Researcher: The target is a bacterial phage head-tail connector protein: MSITNGYCSLAELKSALGLEGVSTYDDELEGVIEGASRFIDNYCNRFFYQDDDATRYYTARDYNVCIVNDLRSIDSLATDDDGGRTYSETWTSADYDLYPLNPLNGEPYTMIKPTPNGTYQFPSFAKGVKIVGDFGWESVPLPVWRACVIQTERWWMRREAPFGIGGDSRRLGEIHIVSELDPDVKSALEGYRRYVVA

The starting design is a 77-residue minibinder: HDYYDYDEYERRKRKYQALIYIILFWLQMASKEGEKVDKEFLEEFKELLKEARENGYMDPKKLQKMLNLVEELLKKN

Folding the sequences together gives this model.
Amino acid sequence: MSITNGYCSLAELKSALGLEGVSTYDDELEGVIEGASRFIDNYCNRFFYQDDDATRYYTARDYNVCIVNDLRSIDSLATDDDGGRTYSETWTSADYDLYPLNPLNGEPYTMIKPTPNGTYQFPSFAKGVKIVGDFGWESVPLPVWRACVIQTERWWMRREAPFGIGGDSRRLGEIHIVSELDPDVKSALEGYRRYVVA
Amino acid sequence: HDYYDYDEYERRKRKYQALIYIILFWLQMASKEGEKVDKEFLEEFKELLKEARENGYMDPKKLQKMLNLVEELLKKN
Repeated sequence: MSITNGYCSLAELKSALGLEGVSTYDDELEGVIEGASRFIDNYCNRFFYQDDDATRYYTARDYNVCIVNDLRSIDSLATDDDGGRTYSETWTSADYDLYPLNPLNGEPYTMIKPTPNGTYQFPSFAKGVKIVGDFGWESVPLPVWRACVIQTERWWMRREAPFGIGGDSRRLGEIHIVSELDPDVKSALEGYRRYVVA
Repeated sequence: HDYYDYDEYERRKRKYQALIYIILFWLQMASKEGEKVDKEFLEEFKELLKEARENGYMDPKKLQKMLNLVEELLKKN
């Protein structure tokens, strides 16, 4: 099984485990890298890979701001002026600003505001904002990469715990409880957590 | 209809993906060690995979490979 959008490579994990030149467990190691990467996404409430040429729909809660997920660039921004889902209001780059205004290298935008003299404002009704663009992160942040390596290494070290899955007491809910990011890994990720706006 | 905004959909998708991949890892390790996996557990995992398929949370080809593995393990009892 290959890795899709993993935050460390198979080679990096194998180096940490001392398994260079050993291919016996490649499929399993790729799987645990994917699992750890998705647990990092779940903990942080975002992902750190590229999602380019994507279409997303947002509900703005205010006419002057739209909160978005890790946006890198906009191909098209359009709004639905009457709730009919026609998205006939096509914004130009003069109509909006992306925030933060001066992002750190590789850091994506999380907010769009209309310019004071622009043509449009955000509608408040559901899915009133349509965005086509590139999303996610330009590259995996170093702390996210390190969290992935450390957590996968530790889950690999605990791999004999699966012998309990065949027992009568094992249920999917119990596996969820046992399989979490370690507390120190969570602490290292804290600065990358995205808080959901209610 | 898809009333959910992007955040709500992605949050549910992330939870399913995380759980599915870690369970797959544990099942693969149990299979390599020759351990029998509880039939009721495998049936529950199969239902989780079907839910992910129905909701579009994962690549259908990957999900089918996982379903095939579960069916193979179920035949071993």

How does it sit?

Modeller: Its first helix lies across target helices bearing Phe39, Trp155 and Arg159. Its second helix meets the target's Arg171, Leu172 and Ile175, while its N-terminal loop and third helix touch the edges. All structures and effects here are computed, with the predicted interface scored, and none is measured.

Researcher: What does the binder gain or lose with tryptophan in place of Tyr21 and isoleucine in place of Leu48?

Modeller: The step is predicted to be neutral. Tryptophan gives up a hydrogen bond to the target's Glu34 but reaches its Met1 and Gly31, perhaps an even trade. Isoleucine still rests on target Leu172.

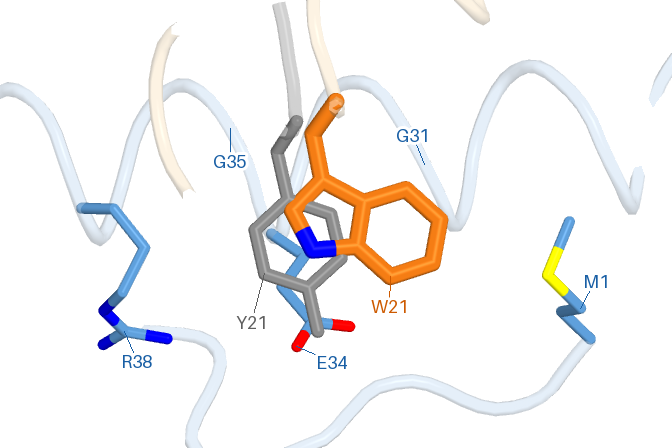
Tryptophan in place of Tyr21 by target Met1, Gly31, Glu34, Gly35 and Arg38, with the old side chain gray, the new orange and the target blue. Only one of the repeated predictions is pictured each time, with dashes for its possible hydrogen bonds; some don't hold up in repeat predictions, and the text doesn't count them.

Researcher: And isoleucine in place of Tyr3, aspartate in place of Ala18, glutamine in place of Met29 and arginine in place of Asp38?

Modeller: That ranks about level. Gln29 trades packing on the target's Tyr25 and Trp156 for a hydrogen bond to its Glu28, and Asp18 bonds to its Asn42. Polar gains may offset lost packing.

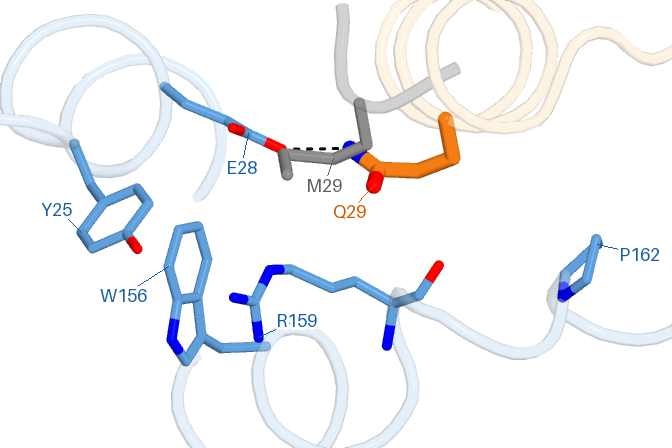
Glutamine in place of Met29, with target Tyr25, Glu28, Trp156 and Arg159.

Researcher: What about asparagine in place of Tyr6, methionine in place of Arg11, leucine in place of Ala18 and glutamate in place of Tyr21?

Modeller: They are predicted to destabilize the complex greatly. No reliable pose emerges, so contacts cannot explain it. Glutamate near the target's Glu34 might be repelled, and leucine might crowd its Phe39.

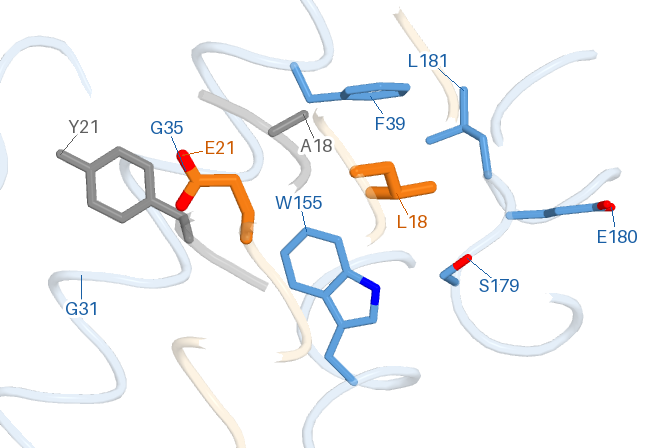
Leucine in place of Ala18 and glutamate in place of Tyr21, with target Gly31, Gly35, Phe39 and Trp155.

Researcher: Phenylalanine in place of Leu19, with leucine in place of Phe25?

Modeller: This pair is far inferior by the score. The binder's Phe25 nestles among target Glu28, Val32, Trp155, Trp156 and Arg159, whereas leucine reaches only Val32. The neighbouring Trp26 loses contacts too, while Phe19 adds target Leu172.

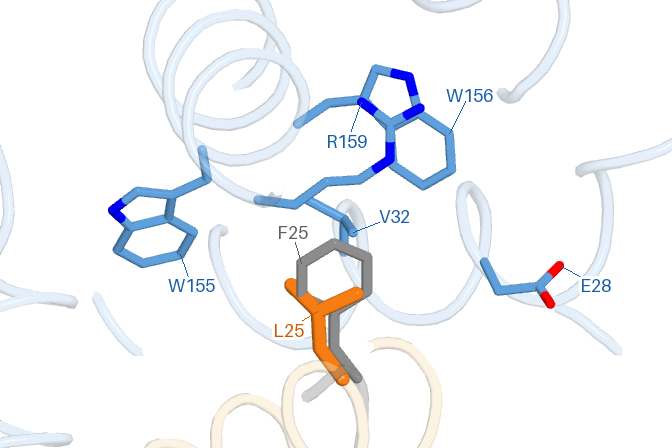
Leucine in place of Phe25, with target Val32, Trp155, Trp156 and Arg159.

Researcher: How about methionine in place of Phe25 and asparagine in place of Asp38?

Modeller: Binding is predicted to weaken sharply. Methionine touches the target's Val32 and Phe163 but misses both tryptophans. The binder's Asp38 hardly made contact, so the lost ring is the likelier cause.

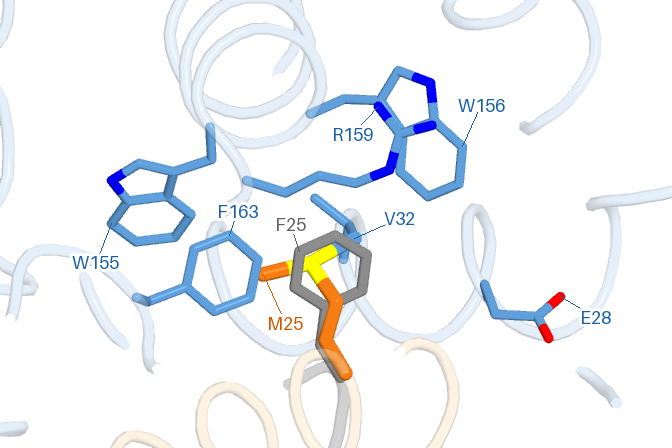
Methionine in place of Phe25, with target Val32, Trp155, Trp156 and Phe163.

Researcher: Valine in place of Ala18 and tryptophan in place of Glu33?

Modeller: The design ranks lower. Valine keeps alanine's partners, target Arg38 and Phe39, and tryptophan adds target Arg159. Other contacts along the helix rearrange, possibly to fit the extra bulk, but the cause is unclear.

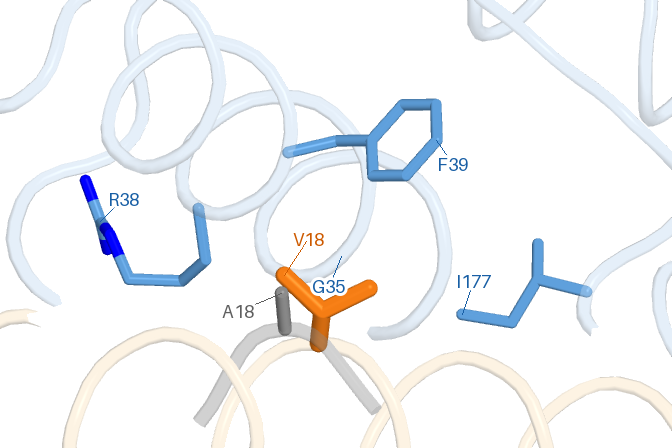
Valine in place of Ala18, with target Gly35, Arg38 and Phe39.

Researcher: Take serine in place of Asp7, glutamine in place of Glu35, proline in place of Lys36 and tyrosine in place of Phe41.

Modeller: The predicted effect is neutral. Tyr41 stays on the target's Leu172 and Ile175 and picks up its Phe163. Ser7 drops a salt bridge to target Arg194, apparently at little cost. The other two positions have little or no contact.

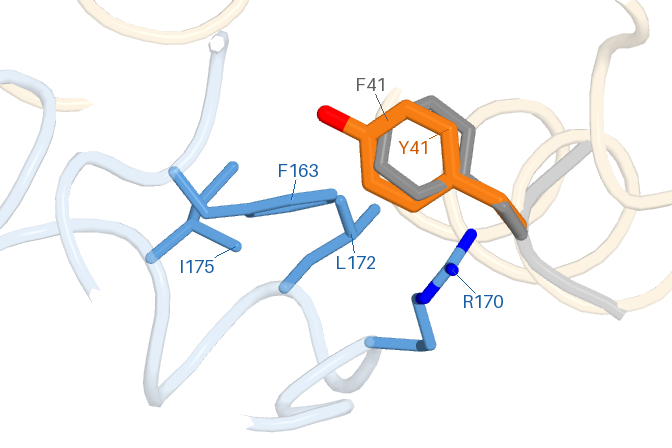
Tyrosine in place of Phe41, the old binder overlaid on the new pose, with target Phe163, Leu172 and Ile175.

Researcher: What follows from threonine in place of Arg11, serine in place of Ile22, asparagine in place of Lys36 and glutamate in place of Lys62?

Modeller: The step is predicted to be deleterious. Ser22 hydrogen-bonds to target Ser179 but leaves Trp155, a hydrophobic partner better suited to isoleucine. Glu62 loses lysine's salt bridge to target Glu34 and hydrogen bond to Thr4. Either loss could matter.

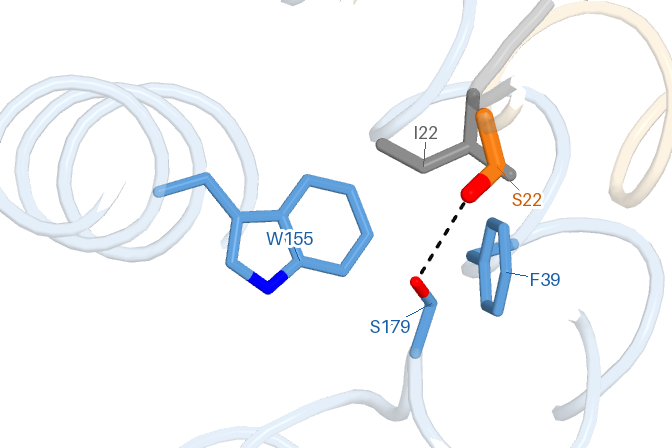
Serine in place of Ile22, with target Phe39, Trp155 and Ser179.

Researcher: Leucine in place of Trp26 and isoleucine in place of Glu35?

Modeller: These are predicted to stabilize the complex, and this becomes the working design. Glu35 only grazed the target's Phe163, while isoleucine packs against it, Glu160 and Gly164. Leu26 keeps target Arg159 and Pro162 and adds Ile175 and Val178. The pose shifts, bringing the binder's Tyr4 onto target Ile67 and Arg194, so the benefit may be spread widely.

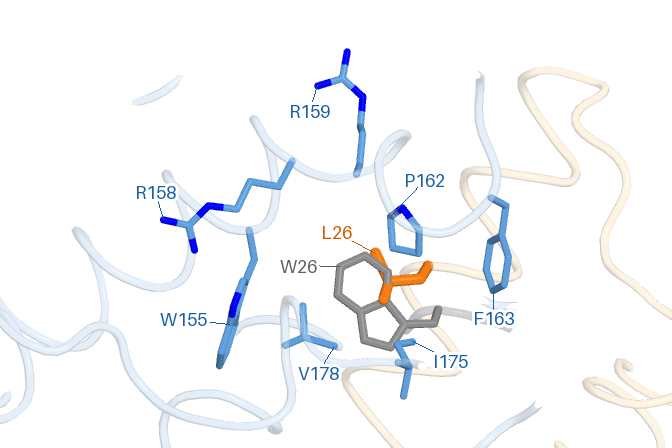
Leucine in place of Trp26, with target Arg159, Pro162, Ile175 and Val178.

Researcher: From there, methionine in place of Ala18, leucine in place of Phe25, phenylalanine in place of Glu40 and leucine in place of Phe41?

Modeller: It ranks far below the working design. Leu25 again holds only target Val32. Leu41 just brushes target Ile175, where phenylalanine spanned Phe163 and Ser169 through Leu172 as well. Phe40 finds no lasting partner, and the pose moves.

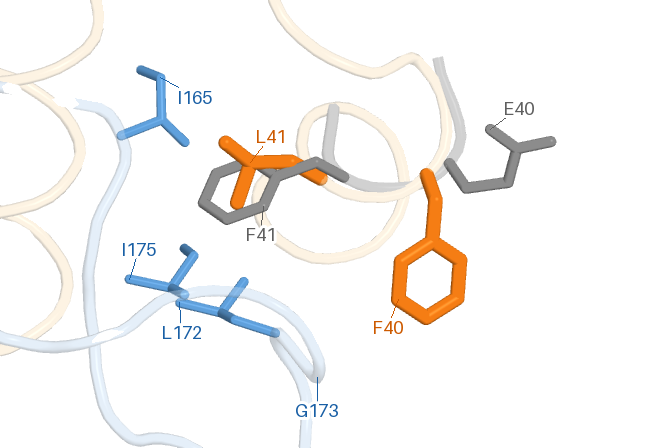
Leucine in place of Phe41 and phenylalanine in place of Glu40, the old binder overlaid on the new pose, with target Leu172 and Ile175.

Researcher: And arginine in place of Tyr21, tyrosine in place of Phe25, glycine in place of Ala30 and tyrosine in place of Glu44?

Modeller: A large weakening of binding is predicted. Tyr25 keeps a ring yet loses the target's Trp155 and Arg159, so its hydroxyl may fit poorly. Tyr44 forfeits the salt bridge to target Arg171 and the hydrogen bond to Leu172's backbone. Arg21's new salt bridge with target Glu34 does not rescue the step.

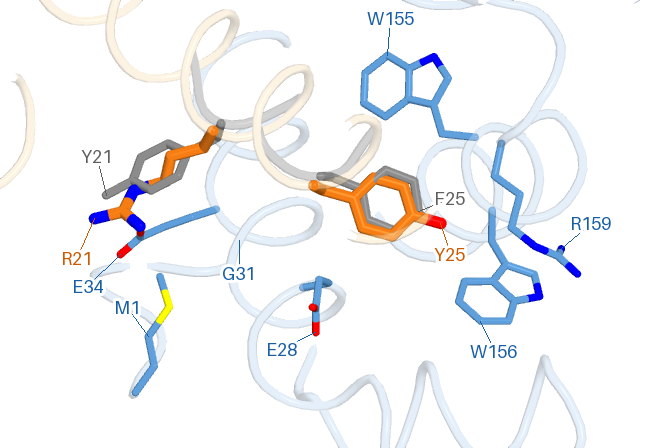
Tyrosine in place of Phe25 and arginine in place of Tyr21, with target Glu34, Trp155, Trp156 and Arg159.

Researcher: What of tyrosine in place of Arg14, glycine in place of Ala18, methionine in place of Gln28 and methionine in place of Phe41?

Modeller: The result is superior by the score and becomes the working design. Arg14 paired with the target's Asp41 but sat near its positively charged Arg38. Tyrosine packs on both, adds Asn42 and Phe47, and keeps the hydrogen bond to Tyr49. Relieving that repulsion may help, though no substitution is isolated. Gly18 makes less contact, Met28 stays on target Glu28, and Met41 retains most of phenylalanine's partners.

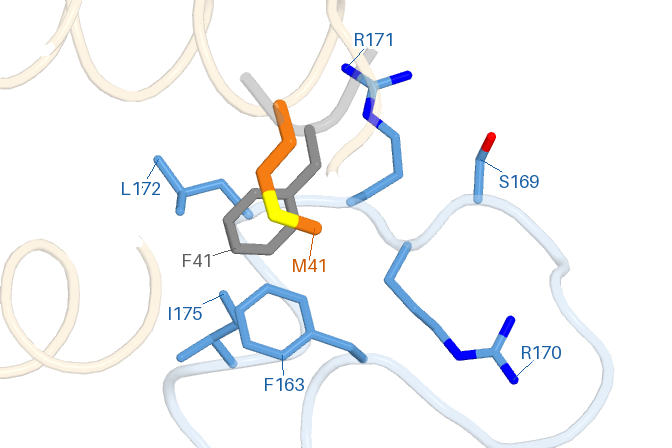
Methionine in place of Phe41, with target Phe163, Arg170, Leu172 and Ile175.

Researcher: Next, asparagine in place of Tyr6, lysine in place of Arg11, tryptophan in place of Leu26 and aspartate in place of Glu33?

Modeller: The ranking hardly moves. Trp26 covers more of the target, adding Ile175, Val178 and Ser179, while Asn6 loses its contacts and the shorter Asp33 loses a salt bridge to target Arg159. These may cancel.

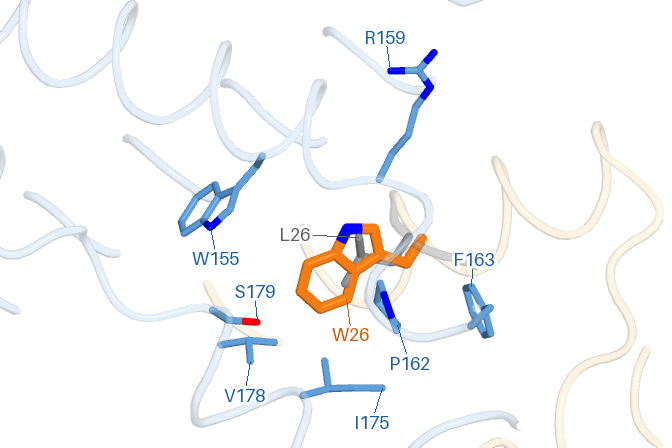
Tryptophan in place of Leu26, with target Arg159, Pro162, Phe163, Ile175 and Ser179.

Researcher: Lysine in place of Tyr3, alanine in place of Arg11, tryptophan in place of Tyr14 and tryptophan in place of Lys32?

Modeller: That is predicted to be strongly deleterious. Trp14 loses the hydrogen bond to target Tyr49, Ala11 the one to target Asn45, and Trp32 the salt bridge to target Glu28. Lys3 leaves target Arg61. The polar losses plausibly add up.

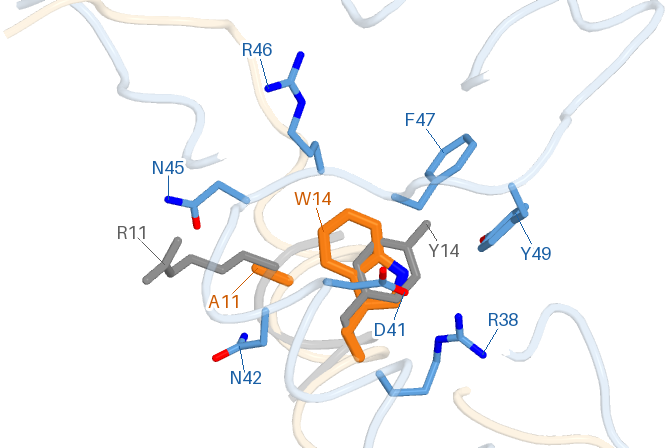
Tryptophan in place of Tyr14 and alanine in place of Arg11, with target Asp41, Asn42, Asn45 and Tyr49.

Researcher: Isoleucine in place of Leu19 and phenylalanine in place of Met41?

Modeller: Predicted binding is essentially unchanged. Ile19 still meets target Phe39, and Phe41 covers methionine's patch plus target Arg171. This suggests Met41 was not the source of the earlier gain.

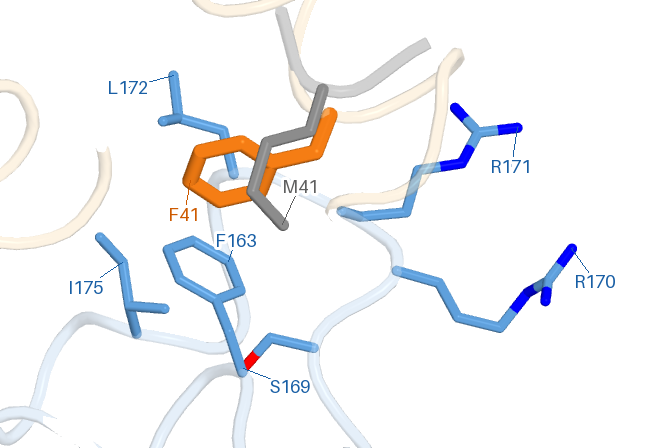
Phenylalanine in place of Met41, with target Phe163, Arg171, Leu172 and Ile175.

Researcher: Phenylalanine in place of Tyr3 and asparagine in place of Arg11?

Modeller: The score is comparable. Asn11 hydrogen-bonds to the target's Asn42 and Asn45, so a positive charge seems unnecessary there. Phe3 moves from target Arg61 and Val197 to Thr59.

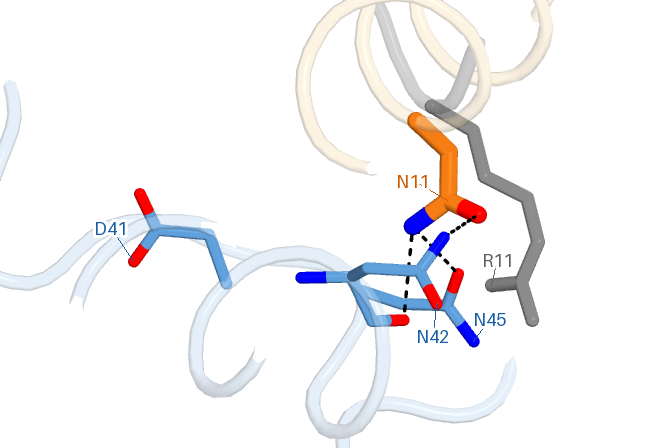
Asparagine in place of Arg11, with target Asp41, Asn42 and Asn45.

Researcher: Which design comes out best?

Modeller: The one carrying Tyr14, Gly18, Leu26, Met28, Ile35 and Met41. It ranks above the start, with a confidently predicted interface: HDYYDYDEYERRKYKYQGLIYIILFLLMMASKEGIKVDKEMLEEFKELLKEARENGYMDPKKLQKMLNLVEELLKKN

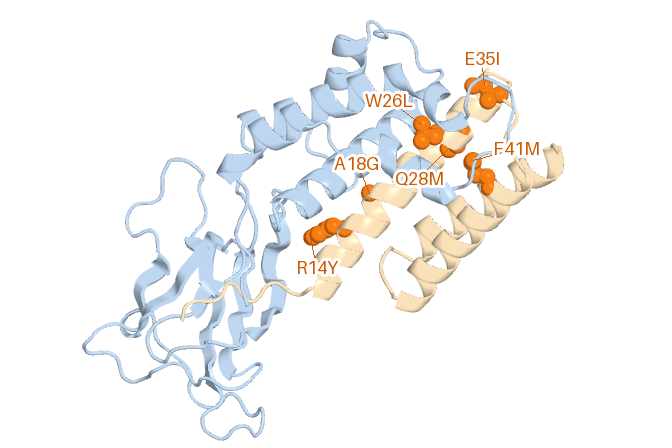
The final complex, target pale blue and binder pale orange, with side chains that differ from the start as orange spheres.

Researcher: What does this target want from a binder?

Modeller: The predictions favor phenylalanine at binder position 25, against the target's Trp155 and Trp156. Every step replacing it falls far, though each includes other substitutions. They also favor hydrophobic side chains at 22 by target Phe39, and at 26, 35 and 41 around target Phe163, with leucine or tryptophan at 26 and methionine or an aromatic ring at 41.

Around that core, the preferred pattern is tyrosine at 14, a hydrogen-bonding side chain at 11, lysine at 32 facing target Glu28 and glutamate at 44 facing target Arg171. They disfavor stripping those polar partners or, more tentatively, putting hydrophobic bulk at 18.